# Binder design against a *Paenibacillus* zinc-finger-containing protein

The site on this zinc-finger-containing protein from *Paenibacillus* poses a mixed chemical problem. Tryptophan and tyrosine rings lie among arginines, lysines and histidines, so a binder has to cover nonpolar surface while leaving polar groups either paired or open to water. The starting design is a three-helix minibinder of 65 residues. All structures and binding outcomes here come from computational prediction, and none has been measured.

Target sequence: MDADPTGPCTLHEAWHAGEVTNTTHNPQGGINMNVNCTYCGNPAGCMSSKEWYGRDYGSNIYYCRPCDAYVGTHKGSFTPLGTLANKELRALRSKAHAVIDPYWRRMGYNRKTVYRLLGEYMGTAPNDTHIGMFNNEQCQKVIDGFQAFMKKPVKTG

Starting binder sequence: MSKYKLSEEEQDEIIEDVLRVLKRKGYDESRDVIIDVAYDIFAIMFPEAEDSELYELASELYDKL

This is the structural model for those sequences.
Amino acid sequence: MDADPTGPCTLHEAWHAGEVTNTTHNPQGGINMNVNCTYCGNPAGCMSSKEWYGRDYGSNIYYCRPCDAYVGTHKGSFTPLGTLANKELRALRSKAHAVIDPYWRRMGYNRKTVYRLLGEYMGTAPNDTHIGMFNNEQCQKVIDGFQAFMKKPVKTG
Amino acid sequence: MSKYKLSEEEQDEIIEDVLRVLKRKGYDESRDVIIDVAYDIFAIMFPEAEDSELYELASELYDKL
């Protein structure tokens, strides 16, 4: 996965003809190419990290005010890190981290092993086993059952 | 420990930015919300860091509160 080099202007044309590639294009005059709100489907707005945080981190944020959802980009980029996430989803993702991370931070497991076991529990491929990509139901599944899954008979890797 | 270290002043500045976002959005200052916003900032600052490293930085920032 490459962070794009982000020519700001080239990203502005994302809506073009039928396919917004993409890649990376977009209507930077606020409305962005391809980046639509996950919840209502309308085009997301875009603003700089300076406007969003009050300090210039060199990145951009796509947002949807009616849904209270947003997602950022890497520094110097207009490529979103993922889909827009609302407050509830973001809180669920933080809770999922709080359930998973103790296993490798404090309980002696190797981090890669924990995330492999997470993928087994969730039924997700390794490239899709990132909490930042999980939807509400996936986060809830981690919160509700990952600890019980880890207590089952030994799983070899 | 983490190979990503912040001075106390840098942590204070990021805390200010996190709280500014929370106030503008009308969010409460619960742990999950603070960590989520801090995580996003750290992802920008440390693009090579793994998700777990970013979450650790955000958790440490929260613990400073």

At the start, binder helix 1 lies against target W52, Y53, R55 and Y57. Helix 2 spans from target R90 and S94 to Y57, and helix 3 meets target H97, W104, R105 and R111. Each mutant is made from the best design so far and compared with it. Replacements are always in the binder.

## 1. K25->L

K25->L, in helix 1, is predicted to bind better and is carried forward. The lysine rests on target W52, whereas leucine also reaches target W15 and Y70. An uncharged side chain plausibly suits these rings better than a charged one.

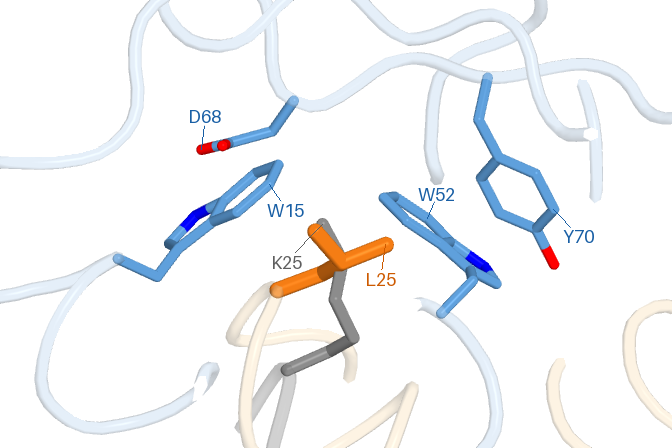
K25->L beside target W15, W52, D68 and Y70, with the old side chain gray, the new one orange and target residues blue. Each close-up shows one of several predicted models, with close polar atoms joined by dashes; the description keeps to bonds found in a majority of the models.

## 2. I44->H and D51->Y

Pairing I44->H in helix 2 with D51->Y in helix 3 is far inferior by the score. Histidine stays against target Y57 and adds hydrogen bonds to target Y53 and S59. Tyrosine trades a salt bridge with target R111 for contact with target S94 and H97. Burying a polar ring or losing the charge pair could each be the cost.

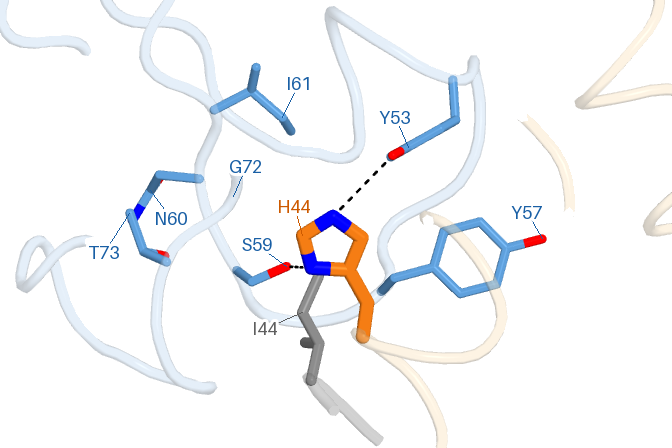
I44->H among target residues including Y53, Y57, S59 and I61.

## 3. K23->N and I41->W

With K23->N in helix 1 and I41->W in helix 2, the mutant is far less likely to bind, by the model. Beforehand, binder K23 touches target H12 and binder I41 sits against target Y53 and Y57. The mutant cannot be placed reliably, so crowding of those tyrosines by tryptophan is only a guess.

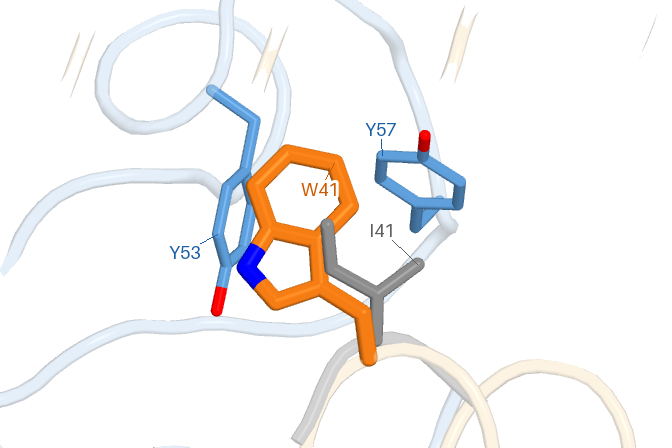
I41->W near target Y53 and Y57, with the mutant overlaid on the earlier pose.

## 4. Y27->V and D32->E

Y27->V, in the loop after helix 1, together with D32->E in helix 2 is predicted to bind worse. Valine still touches target K87 but cannot make tyrosine's hydrogen bonds to the backbone of target D68 and K87. Glutamate keeps target S94 and K95 but leaves A91. Either loss could contribute.

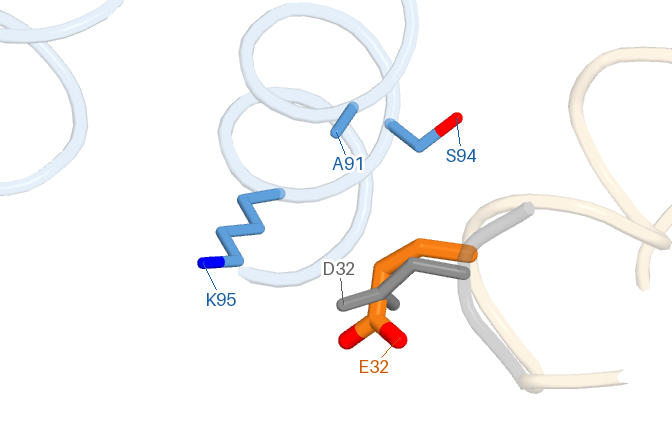
D32->E beside target A91, S94 and K95.

## 5. E13->P and D17->E

The helix 1 replacements E13->P and D17->E give a mutant far inferior by the score. Binder position 13 loses its salt bridge and backbone hydrogen bond to target R55, and the binder shifts. Binder E17 preserves aspartate's bonds to target R55 and Y57. Proline may distort the helix, or the longer acid may displace it.

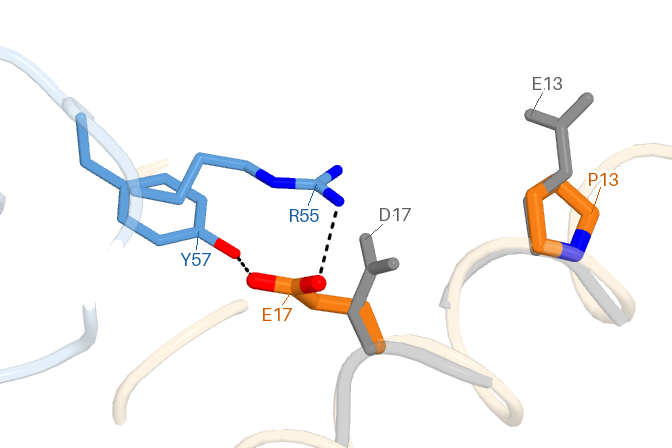
D17->E and E13->P near target R55 and Y57, with the old binder overlaid on the new pose.

## 6. L25->K and L54->R

Combining L25->K with L54->R in helix 3 makes binding less likely, by the model. Lysine forms a salt bridge with target D68 but gives up leucine's contacts with target W15, W52 and Y70, consistent with the first mutant. Binder position 54 has no lasting target contact with either residue, though arginine might disturb the binder's own fold.

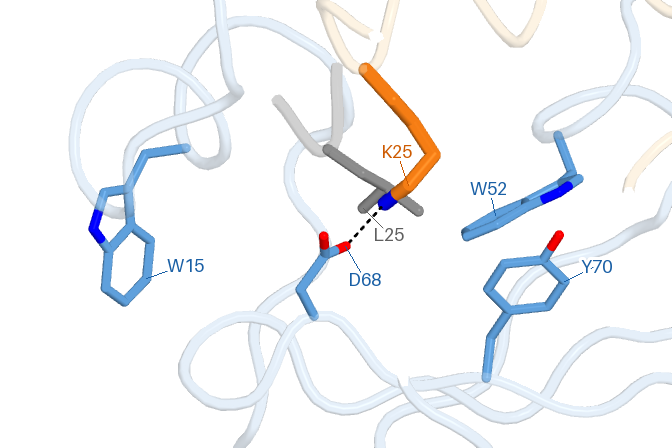
L25->K beside target W15, W52, D68 and Y70.

## 7. D32->Q and I35->N

D32->Q with I35->N, both in helix 2, is predicted to bind far worse. Glutamine only grazes target A91 and K95, and the backbone hydrogen bond to target S94 disappears. Asparagine loses isoleucine's faint contact with that serine. It is also polar and a poorer helix former, so it may unsettle helix 2, but the two effects are not separated.

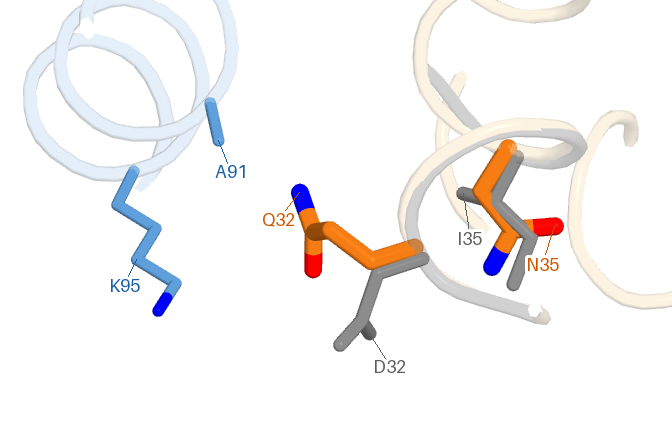
D32->Q and I35->N near target A91 and K95, with the old binder overlaid on the new pose.

## 8. M45->I and Y55->F

The mutant carrying M45->I in helix 2 and Y55->F in helix 3 is inferior by the score. Isoleucine retains methionine's contact with target Y57. Phenylalanine loses both the hydrogen bond and the packing that tyrosine makes with target H97. This suggests a role for the hydroxyl, although the branched isoleucine could also carry a cost.

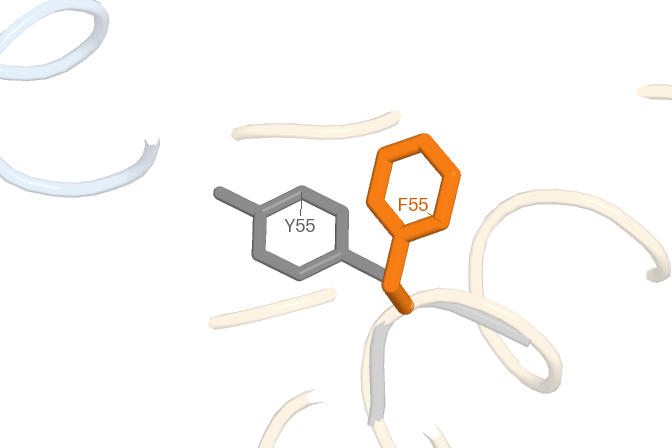
Y55->F with the old binder overlaid on the new pose and no target residue near enough to draw.

## 9. Y27->W and D51->E

Y27->W plus D51->E is more likely to bind, by the model, and both are kept. Tryptophan exchanges tyrosine's hydrogen bonds for broad contact with target D68, Y70, N86, K87 and R90. Binder E51 leaves target R111 and hydrogen bonds to target Y115, H130 and the I131 backbone. The larger ring and the longer acid both appear to reach new partners, and either could explain the gain.

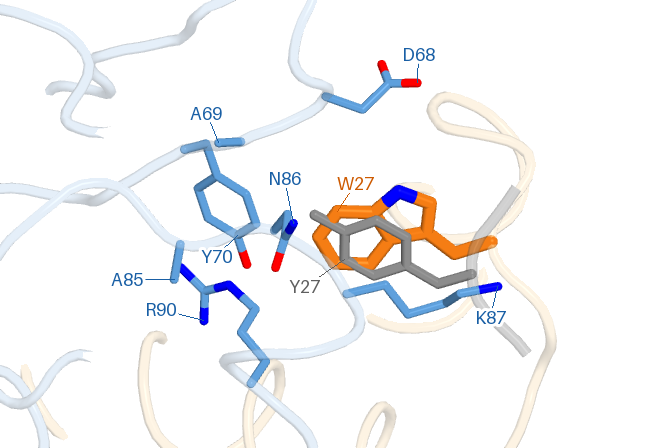
Y27->W among target residues including D68, Y70, N86, K87 and R90.

## 10. R24->F and E53->K

R24->F in helix 1 and E53->K in helix 3 are together predicted to bind far worse. Binder R24 normally lies on target W52 and hydrogen bonds to the target E51 backbone, while binder E53 pairs with target R111. No dependable arrangement emerges for the mutant. Phenylalanine cannot supply that hydrogen bond, and lysine may be repelled by the target arginine.

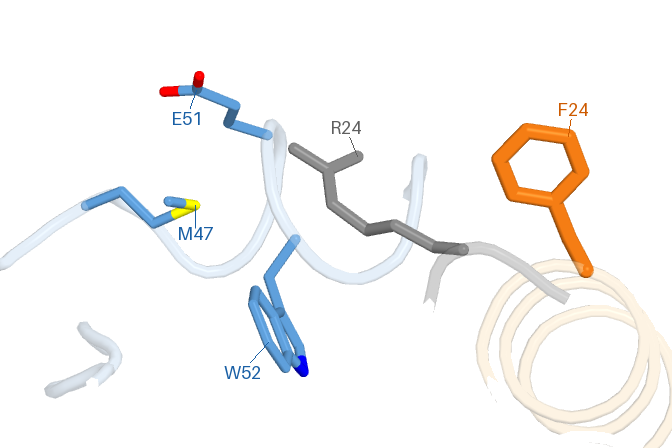
R24->F near target M47, E51 and W52, with the mutant overlaid on the earlier pose.

## 11. D17->Y and I44->N

By the score, D17->Y with I44->N is far inferior. The replacements remove an acid bonded to target R55 and Y57 and a nonpolar side chain lying against target Y57, S59 and K75. The new contacts are uncertain, but both changes plausibly weaken the same patch around that tyrosine.

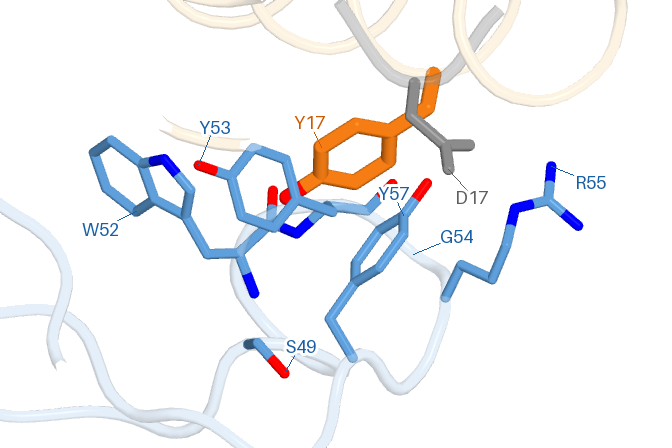
D17->Y near target W52, Y53, R55 and Y57, with the mutant overlaid on the earlier pose.

## 12. D32->F and V33->L

The neighbouring replacements D32->F and V33->L are superior by the score and both enter the best design so far. Phenylalanine lies on target S94 and K95, with a backbone hydrogen bond to the serine. Leucine keeps valine's contact with target K87 and adds A91. Better nonpolar coverage of this target helix is a reasonable explanation.

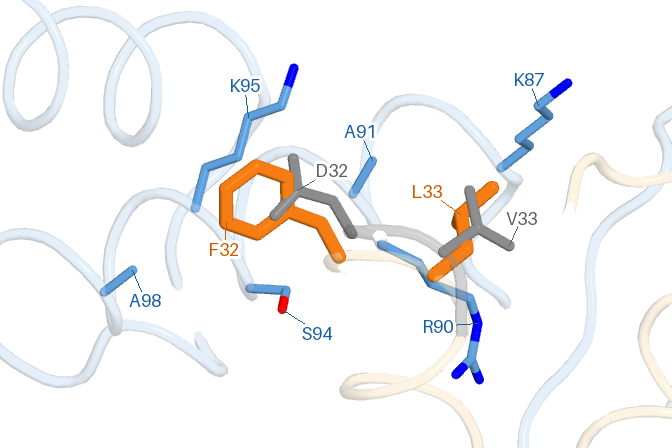
D32->F and V33->L beside target K87, R90, A91, S94 and K95.

## 13. D40->M and Y55->W

D40->M in helix 2, combined with Y55->W, is far less likely to bind, by the model. Binder D40 ordinarily hydrogen bonds to target Y70 and forms a salt bridge with target R90, and binder Y55 rests on target S94 and H97. The mutant's placement is unresolved. Methionine cannot replace the acid's bonds, and tryptophan may be too bulky.

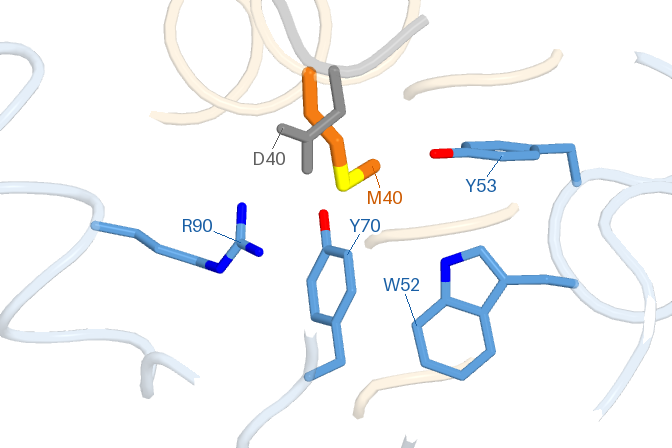
D40->M near target W52, Y53, Y70 and R90, with the mutant overlaid on the earlier pose.

## 14. L33->K and D40->N

A mutant with L33->K and D40->N is predicted to bind far worse. It yields no trustworthy complex, leaving only the old contacts as a guide. Lysine puts positive charge where leucine meets target K87 and A91, and asparagine removes the charge that pairs with target R90. Both probably suit this basic surface poorly.

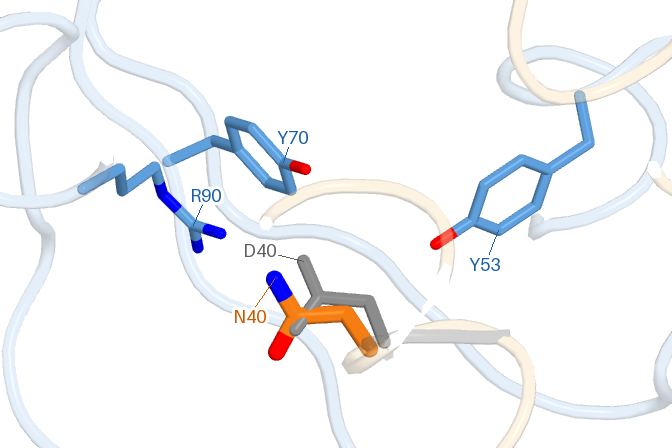
D40->N near target Y53, Y70 and R90, with the mutant overlaid on the earlier pose.

## 15. I41->V and E53->Y

I41->V alongside E53->Y is far inferior by the score. Valine shortens the side chain facing target Y53 and Y57, while binder E53 has no persistent target partner at this stage. The model cannot settle on a placement, and the old contacts do not explain so large a drop.

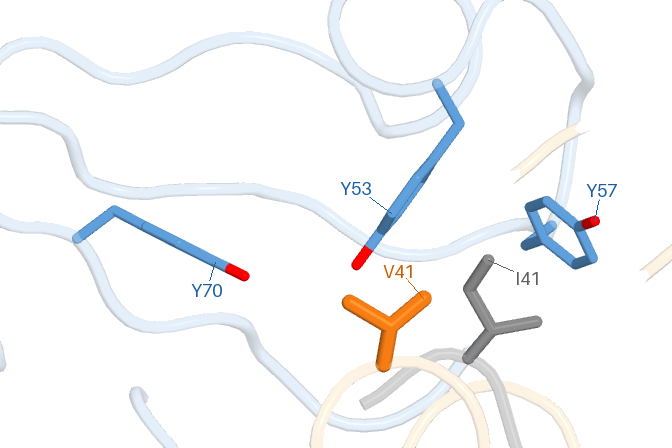
I41->V near target Y53, Y57 and Y70, with the mutant overlaid on the earlier pose.

## 16. E13->D and F32->W

With E13->D and F32->W, the mutant is about equally likely to bind, by the model, and neither is kept. Aspartate reproduces glutamate's interactions with target R55. Tryptophan retains target S94 and K95 and extends to A91 and A98, but the wider contact brings no evident net benefit.

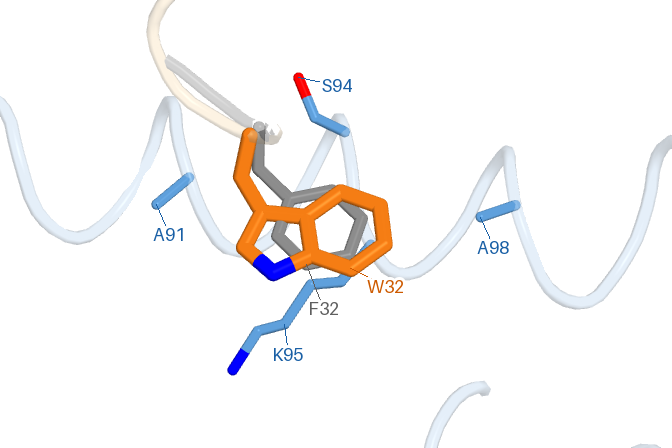
F32->W beside target A91, S94, K95 and A98.

## 17. F32->Q and Y39->M

F32->Q and Y39->M, both in helix 2, are predicted to bind better and are carried forward. Binder Q32 keeps the backbone hydrogen bond to target S94 and adds contact with target A91. Methionine reaches target H97, whereas tyrosine has no stable partner, so its flexibility may help. Neither replacement is isolated, but glutamine's acceptability here casts suspicion on I35->N in mutant 7.

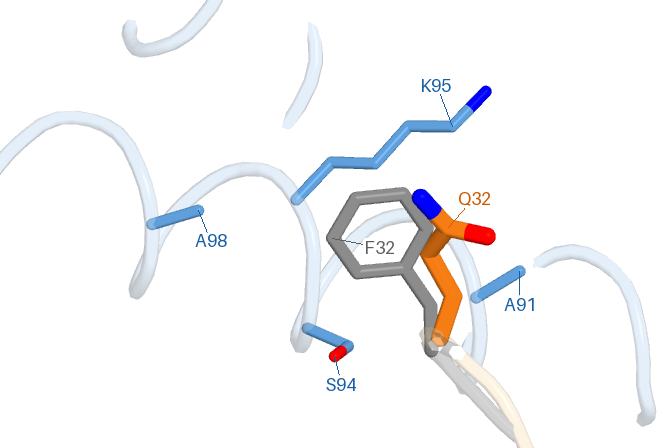
F32->Q beside target A91, S94, K95 and A98.

## 18. E13->M

E13->M alone is about level by the score and is not adopted. Methionine still lies against target R55, although the backbone hydrogen bond is gone. Binder E13 has no salt bridge in the best design so far, which may explain why its charge is dispensable.

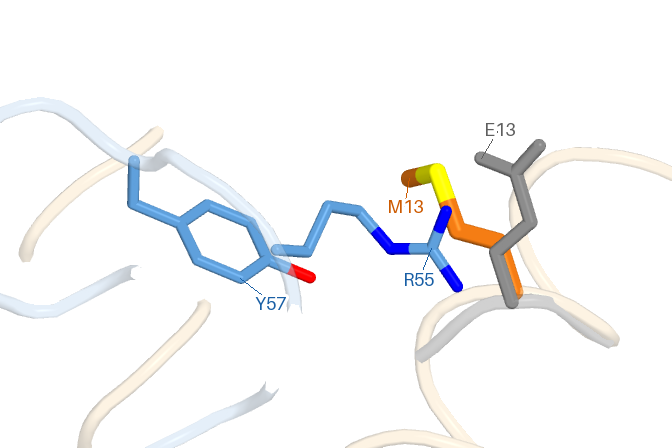
E13->M beside target R55 and Y57.

## 19. L25->P and Q32->F

L25->P with Q32->F is predicted to bind about as well, and neither is retained. Phenylalanine matches glutamine's contacts with target A91, S94 and K95. Proline loses leucine's packing on target W52, Y63 and Y70 and merely brushes target D68. The contacts do not explain this tolerance. Perhaps removing lysine matters more at this position than adding leucine.

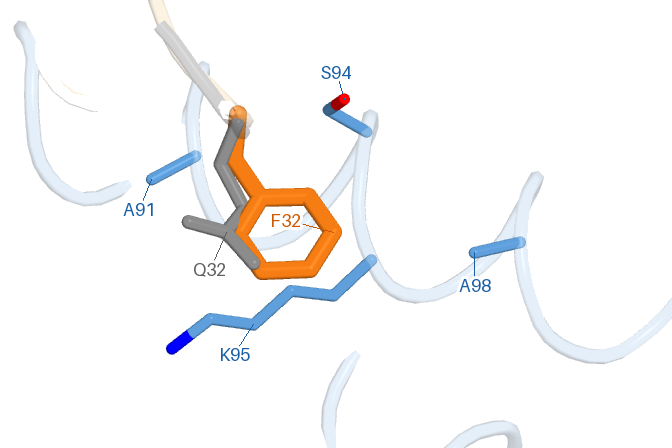
Q32->F beside target A91, S94, K95 and A98.

## The resulting design

Mutant 17 is the best overall and is predicted to bind far better than the start, with a confidently modelled interface. Relative to the start it carries K25->L, Y27->W, D32->Q, V33->L, Y39->M and D51->E.

Final binder sequence: MSKYKLSEEEQDEIIEDVLRVLKRLGWDESRQLIIDVAMDIFAIMFPEAEESELYELASELYDKL

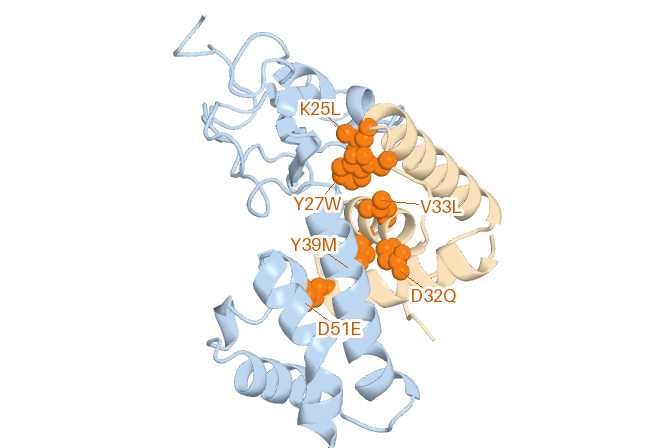
The whole final complex, with the target pale blue, the binder pale orange and side chains that differ from the start as orange spheres.

## What this target wants

The predictions favor well-placed acids surrounded by nonpolar packing. Binder D17 pairs with target R55, binder D36 and D40 with target R90, and binder E51 hydrogen bonds to target Y115 and the backbone of target I131 and G132. Most replacements come in pairs, so the importance of each position is an inference.

For packing, the favored binder has isoleucines at 41 and 44 against target Y57, a large aromatic at 27 near target Y70 and K87, leucine at 33 against target A91, and methionine at 39 and tyrosine at 55 against target H97. Binder position 25 does better uncharged than as lysine, and binder R24 is worth keeping for its hydrogen bonds to the target backbone. Binder positions 13 and 32 accept varied side chains, the latter perhaps because its bond to target S94 uses the backbone.

The predictions weigh against mutants that neutralize binder D17 or D40, resize binder I41, make binder positions 35 or 44 polar, put proline at binder position 13, or add lysine opposite the target's basic residues.